# Reading a minibinder interface on a Macrococcus HIT family protein

A histidine from the triad that gives HIT proteins their name sits in this binding site, among hydrophobic side chains and acidic loops. The target is a HIT family protein from Macrococcus, and the binder is a helical miniprotein of 74 residues. All structures and binding outcomes here are computed, and none comes from an experiment.

Target sequence: MKSESCHFCHQLAADQVLYETLHFKVVMDIDPIQEGHLLLIVKRHVMNYLHLKEEELTDLMNLQRQIIGIFENELDTGVTLVMNNGRMMDQQTHFHVHLIPRYQHDGFWDDTAVRERPLNIDRLIHLLKET

Starting binder sequence: MSKEELAAKYREHRALVKEGGPGNNARAAELLAEMASHPDFPQLSLIDQLKVKKALRRGSPSPIAADILYEEFR

A model of the two together, with the target as the first chain:
Amino acid sequence: MKSESCHFCHQLAADQVLYETLHFKVVMDIDPIQEGHLLLIVKRHVMNYLHLKEEELTDLMNLQRQIIGIFENELDTGVTLVMNNGRMMDQQTHFHVHLIPRYQHDGFWDDTAVRERPLNIDRLIHLLKET
Amino acid sequence: MSKEELAAKYREHRALVKEGGPGNNARAAELLAEMASHPDFPQLSLIDQLKVKKALRRGSPSPIAADILYEEFR
């Protein structure tokens, strides 16, 4: 079954977990973009930020702020946070946030490519104003 | 790049990495660069693009990067 193949549900050994909150595990990415590249992985099998419970959202927010502080104030790096949601989630995973250490002129944005696609901006703006 | 060409490069990459050694690793890294030239490379997620590009900069035969490219474009 597809959920049986989720690496985060079944394959995180206890010795891989660097830190743990009530709802999240912190691990090192096995193929880091920069040394110190962390993953914040929700313990429950959830495929989208939209589906996190309120207590999970609060836990994540506090954890993100704590780790940003460690990078910036103690390790003297920048940090970029990235998450994929829903159909953009990597195969065989569940919801997680990447925290990637950053440095001036590290080329992070120079290595990516984007195929542009149009979006109905007027509709986006309209929908935002209705909330 | 045709799906047949991609698959052939991937199979050769896997064979070279399995056998190992500096010459085989160098050729595998060349094959990785050829696979990464796929015109649909921008369809990869941000993180996957960065992982592939890191392997290319290091001249690494990276099985992870090859898997990323093959699974996306096969």

Binder helix 3 sets L46, I47 and L50 against a target patch formed by that histidine, H98, with I33, V82, F108, W109 and T112. Binder K51 and R57 pair with target D29 and D111, while the preceding loop reaches target A113 and R115. Every residue named between 39 and 72 is the binder's, and all others are the target's. Each design is built on the template, the best binder so far.

## Helix 3 and its flanks

The first design combines L46V with K51H and is less likely to bind, by the model. It has no reliable placement on the target. Valine shortens a side chain resting on V82, W109 and T112, and a mostly neutral histidine is a poor substitute in the salt bridge to D29. The lost charge is a plausible cause, though the two effects are not separated.

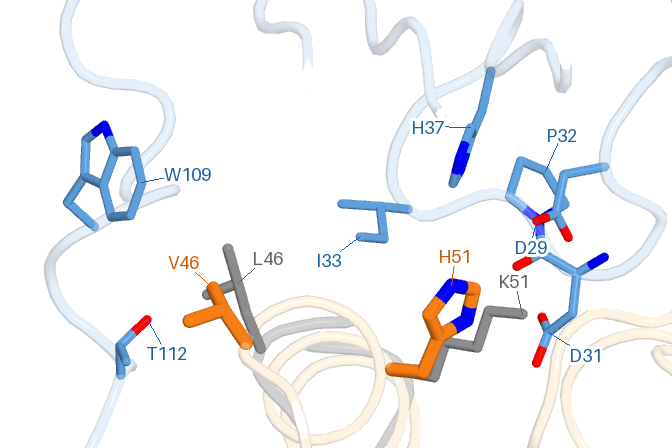
K51H and L46V near target D29, D31, W109 and T112, with old side chains gray, new ones orange and target residues blue. The close-ups each come from a single predicted structure, whose polar contacts are dashed; a bond that most other predictions lack is treated as absent in the text.

Q43W with E72R is predicted to boost binding, and becomes the template. Loop residue Q43 only grazes target R115, whereas the broad indole lies against R117. Neither residue at 72, in helix 4, makes a lasting contact, though arginine may suit the acidic site better. Binder K54 also gains a salt bridge to D31.

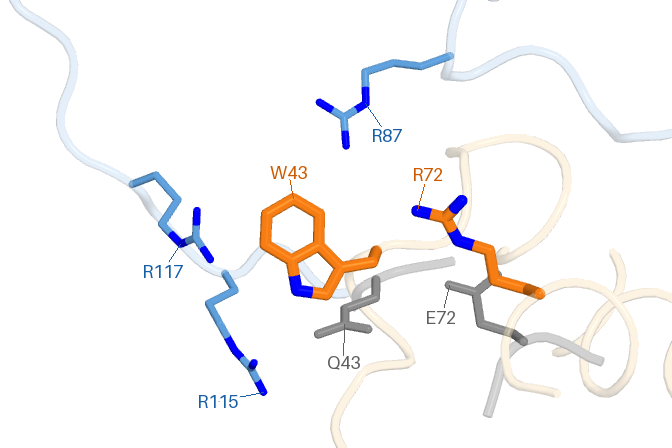
Q43W and E72R, with target R87, R115 and R117.

Next come I47T and L50I in helix 3, a pair predicted to bind more tightly and carried forward. Threonine keeps the contacts with I33, V82 and H98 and adds a hydrogen bond to target N84, which suggests a partly polar pocket. Isoleucine retains leucine's partners, I33, F108 and T112. Binder W43 meanwhile shifts from R117 to M88.

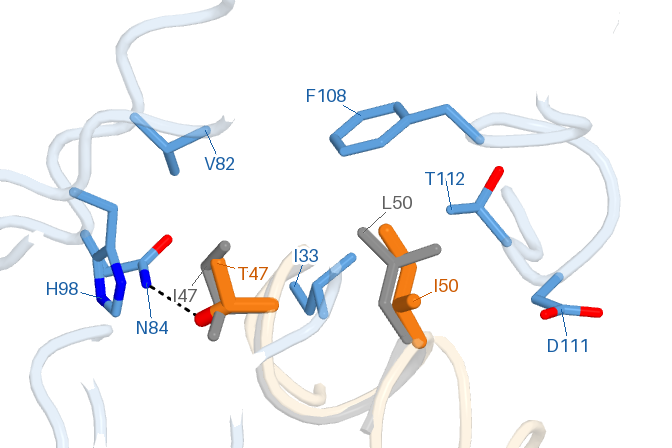
I47T and L50I among target I33, V82, N84, H98 and F108.

L46D with Q49E is predicted to be very harmful, and no dependable complex emerges. Template L46 nestles against V82, F108, W109 and T112, where burying a carboxylate should be costly. Q49 hydrogen-bonds to the backbone of target A113, and glutamate lacks its amide donor.

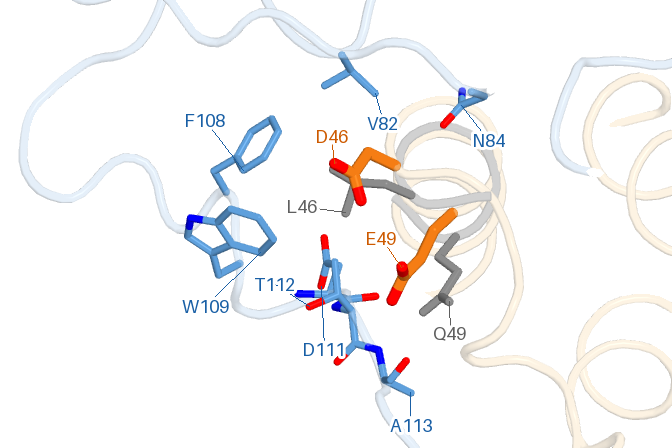
L46D and Q49E laid onto the earlier pose, beside target V82, F108, W109 and A113.

The replacements K51R and E71M are predicted to be harmless but bring no gain, so the template stays. Arginine preserves the salt bridge to target D29, adds one to D90 and hydrogen-bonds to the D31 backbone. Methionine rests on Q91 as glutamate does. Extra contacts need not improve a prediction.

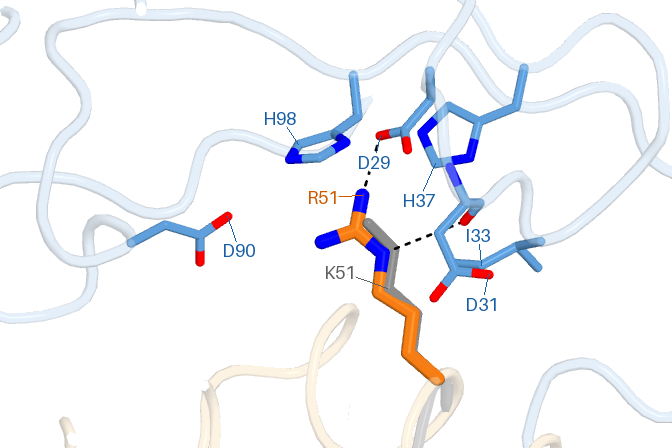
K51R with target D29, D31 and D90.

A design with P42R and R57W is far less likely to bind, by the model, and its position is uncertain. It gives up a rigid loop proline lying on A113 and R115, along with the charge that pairs with target D111. Either loss could be responsible.

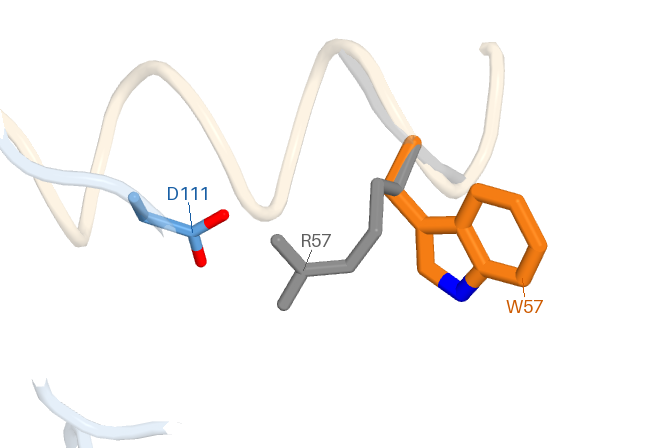
R57W laid onto the earlier pose, next to target D111.

## The loop and the start of helix 3

F41P alone is predicted to diminish binding. Phenylalanine leans on target A113, while proline only brushes R115. Binder P39 loses its backbone hydrogen bond to R115 and P42 leaves both target residues, so the new proline probably reshapes the loop.

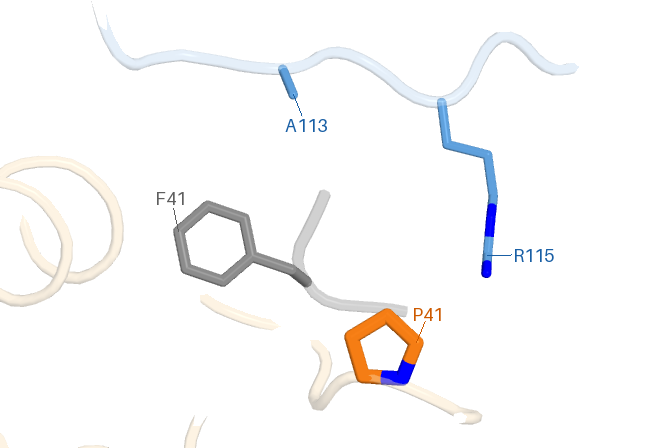
F41P beside target A113 and R115.

Pairing F41M with Q49E gives a design predicted to bind much more weakly. Both original residues touch target A113, and neither replacement holds a contact. P39 and P42 again let go, and new contacts from binder S45 and T47 to D90 apparently cannot compensate.

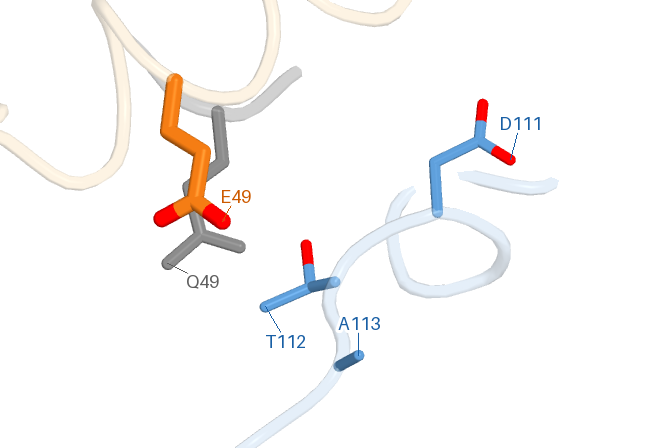
Q49E with target D111, T112 and A113.

W43Y with K51N is predicted to diminish binding sharply, leaving no trustworthy arrangement to inspect. Tyrosine offers less surface than tryptophan to target R87 and M88, and the short, neutral asparagine cannot form a salt bridge with D29.

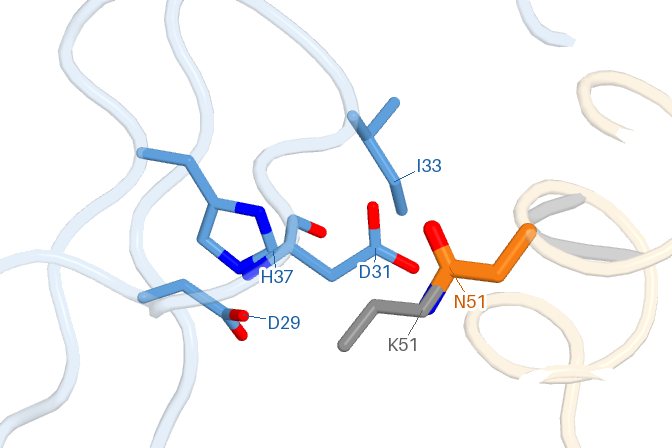
K51N laid onto the earlier pose, near target D29, D31 and I33.

For K51M with R72Q, the prediction is much weaker binding, with the placement unresolved. Methionine has roughly lysine's reach but no charge for D29. Template R72 by now hydrogen-bonds to the backbone of target R87 and M88, which glutamine may not reach. Removing two positive charges probably suits this acidic surface poorly.

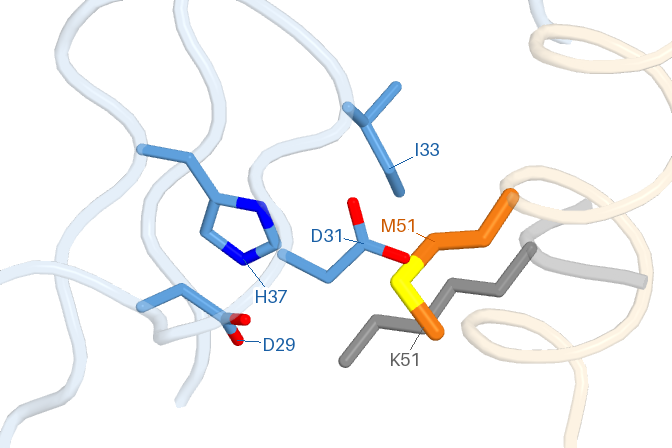
K51M near target D29, D31 and I33.

Combining T47P and K51R is predicted to be strongly harmful, and the binder finds no convincing seat. Since arginine at 51 is tolerated alongside E71M, suspicion falls on proline, which has no hydroxyl for target N84 and constrains the start of helix 3.

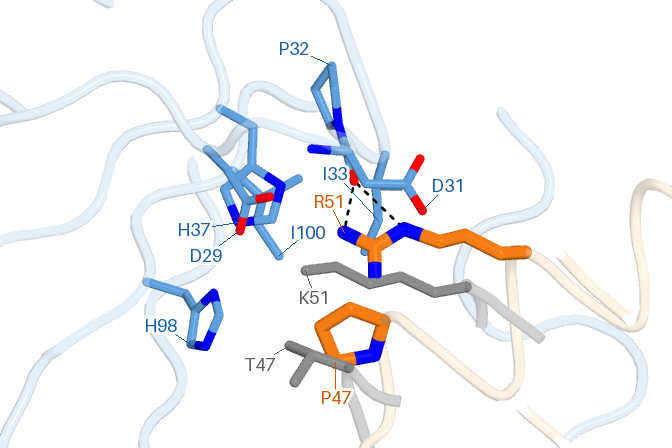
K51R and T47P with target D29, I33, H98 and I100.

The single replacement S45L makes binding far less likely, by the model. Serine sits against target N84 just before helix 3. The variant gives no reliable structure, but leucine is plausibly too bulky here, and it cannot cap a helix as serine can.

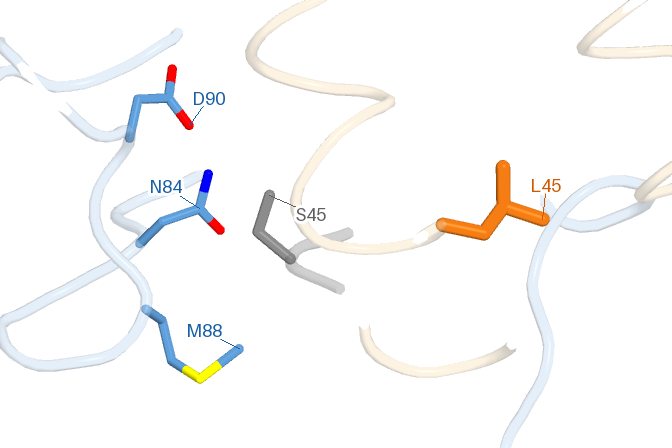
S45L laid onto the earlier pose, by target N84, M88 and D90.

## Helix 4 and the loop

E71L, also made alone, is predicted to be helpful and joins the template. Glutamate touches target Q91, while leucine covers both Q91 and Q92. A branched, uncharged side chain seems to fit these glutamines. Losing the charge may not suffice, since methionine, paired with K51R, brings no gain.

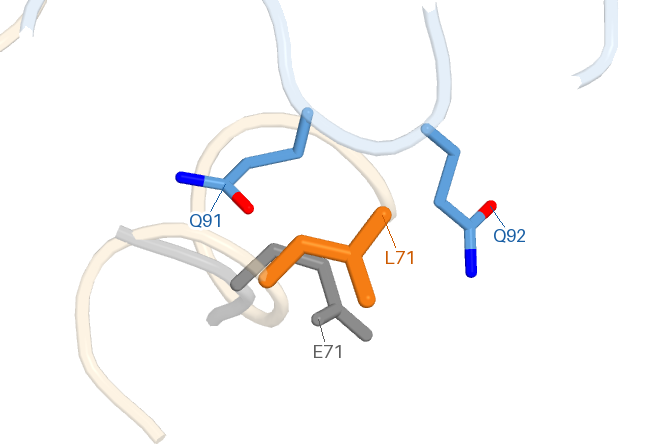
E71L against target Q91 and Q92.

With P42D and R72I, the binder is predicted to bind far more weakly. Aspartate trades proline's contact with A113 for a salt bridge to R115. Isoleucine touches Q91 but forfeits arginine's hydrogen bonds to the backbone of R87 and M89, and binder W43 leaves M88. These losses appear to outweigh the new ion pair.

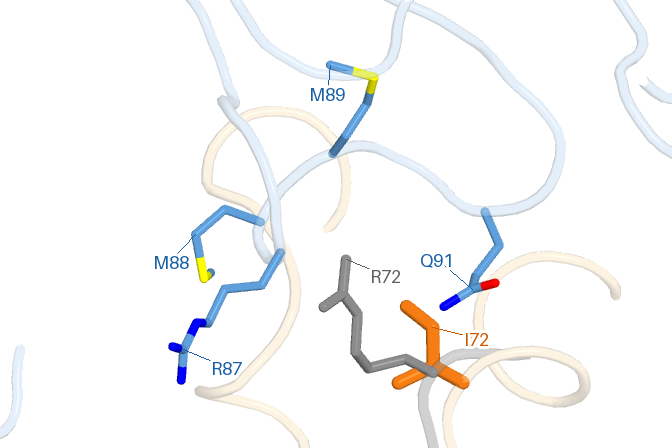
R72I with target R87, M88, M89 and Q91.

I64V and L71P, both in helix 4, are predicted to do considerable harm. Valine keeps the contacts with target I30 and D31, while proline retains Q92 but loses Q91. Proline may distort the helix and shift the binder, as L46 also comes away from F108 and T112, and P42 from A113.

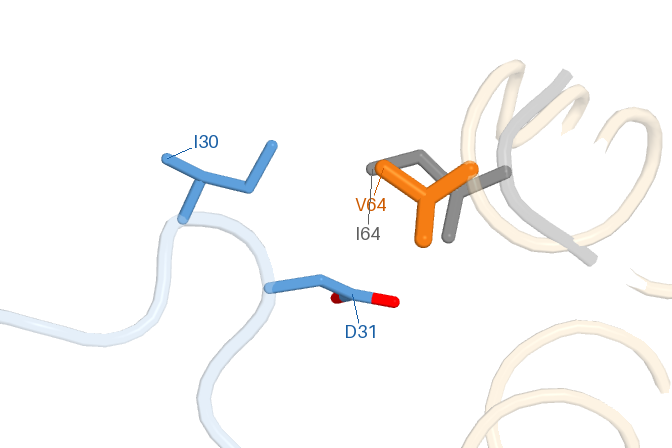
I64V beside target I30 and D31.

Back in the loop, F41H is predicted to diminish binding greatly. Direct contacts do not explain this, since phenylalanine here only skims target D111 and histidine has no lasting partner. Binder P42 and L46 both lose contacts, so the phenyl ring may support the loop's shape.

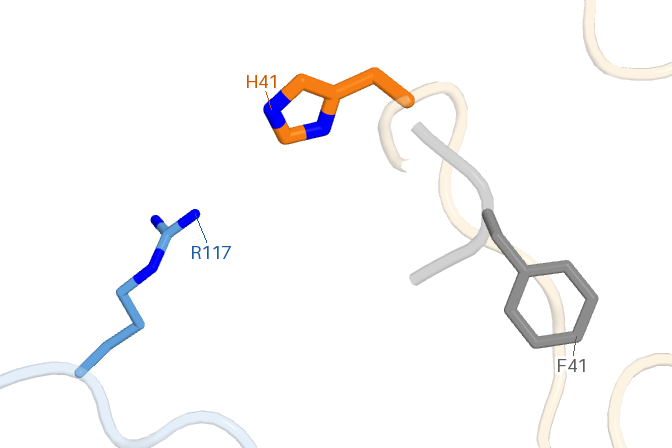
F41H with target R117, the old binder laid onto the new pose.

## The hydrophobic patch and its acidic rim

L46V with D48G is more likely to bind, by the model, and both replacements are kept. Valine holds V82 and W109 while giving up F108 and T112. Glycine removes a carboxylate close to target D90, which now accepts a hydrogen bond from binder S45. Relief of repulsion is the likeliest explanation, though neither replacement is tested alone. The result also points to K51H as the liability in the first design.

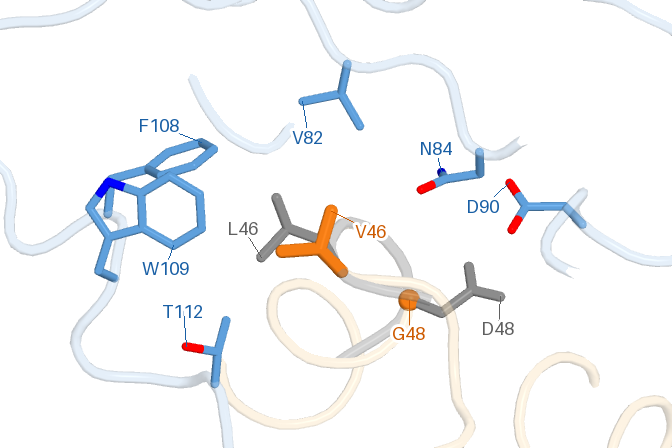
L46V and D48G among target V82, D90, F108, W109 and T112.

The helix 3 pair I50V and R58A is predicted to bind much more weakly. Isoleucine spans target I33, F108 and T112, but valine, one carbon smaller, reaches only I33. R58 is in marginal contact with D31 and alanine in none, so weaker long-range attraction may add to the lost packing.

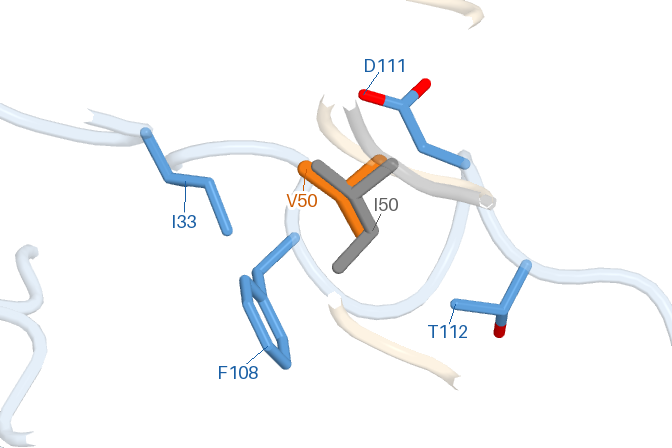
I50V with target I33, F108 and T112.

K51R with I64N is predicted to be highly harmful, and the complex is poorly defined. Arginine can maintain the D29 salt bridge, so asparagine is the likelier cause: it puts a polar amide where isoleucine lies against target D31 and may unsettle helix 4.

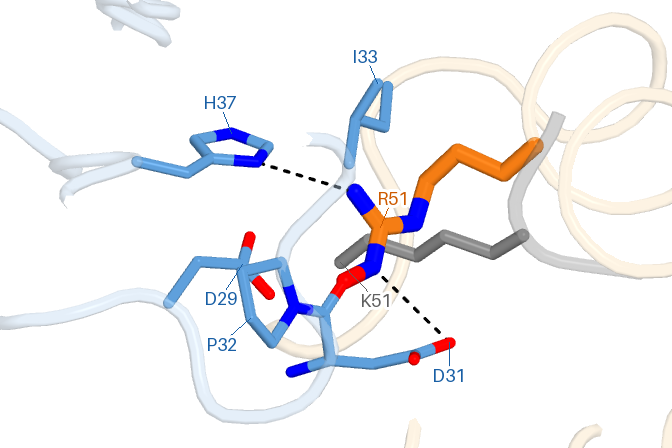
K51R near target D29, D31, P32 and I33.

## The whole interface

The best design carries Q43W, L46V, I47T, D48G, L50I, E71L and E72R. By the model, it is far more likely to bind than the starting binder, and its interface is predicted with confidence.

Final binder sequence: MSKEELAAKYREHRALVKEGGPGNNARAAELLAEMASHPDFPWLSVTGQIKVKKALRRGSPSPIAADILYLRFR

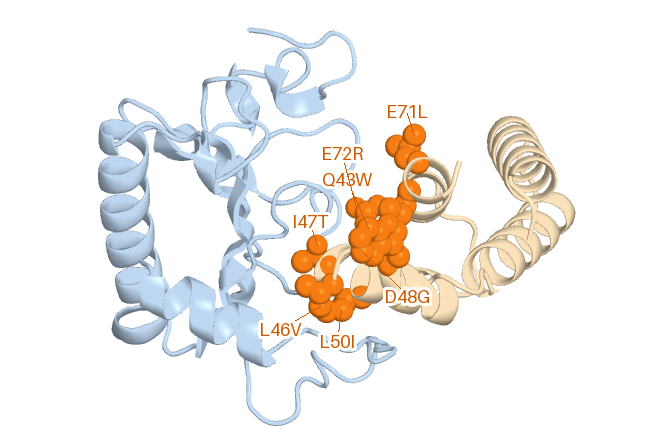
The final complex, with the target pale blue, the binder pale orange and side chains that differ from the start as orange spheres.

The predictions favor a helix 3 that covers the target's hydrophobic patch, with an aliphatic residue at 46, a threonine at 47 that also bonds to N84, and a side chain at 50 large enough to span I33, F108 and T112. Around it they favor positive charge at 51 and 57, facing D29 and D111, and no acid at 48 beside D90. Along the target loop from R87 to Q92, they favor a large aromatic at 43, leucine at 71 and an arginine at 72 that reaches the backbone.

They also favor keeping binder F41, P42, a small S45, the Q49 amide and a hydrophobic residue at 64. The changes to avoid are acids at 46 or 49, neutral residues at 51, bulk at 45 and prolines at 41, 47 or 71. Only positions 41, 45 and 71 are probed by single replacements, so the other preferences are inferred from paired changes.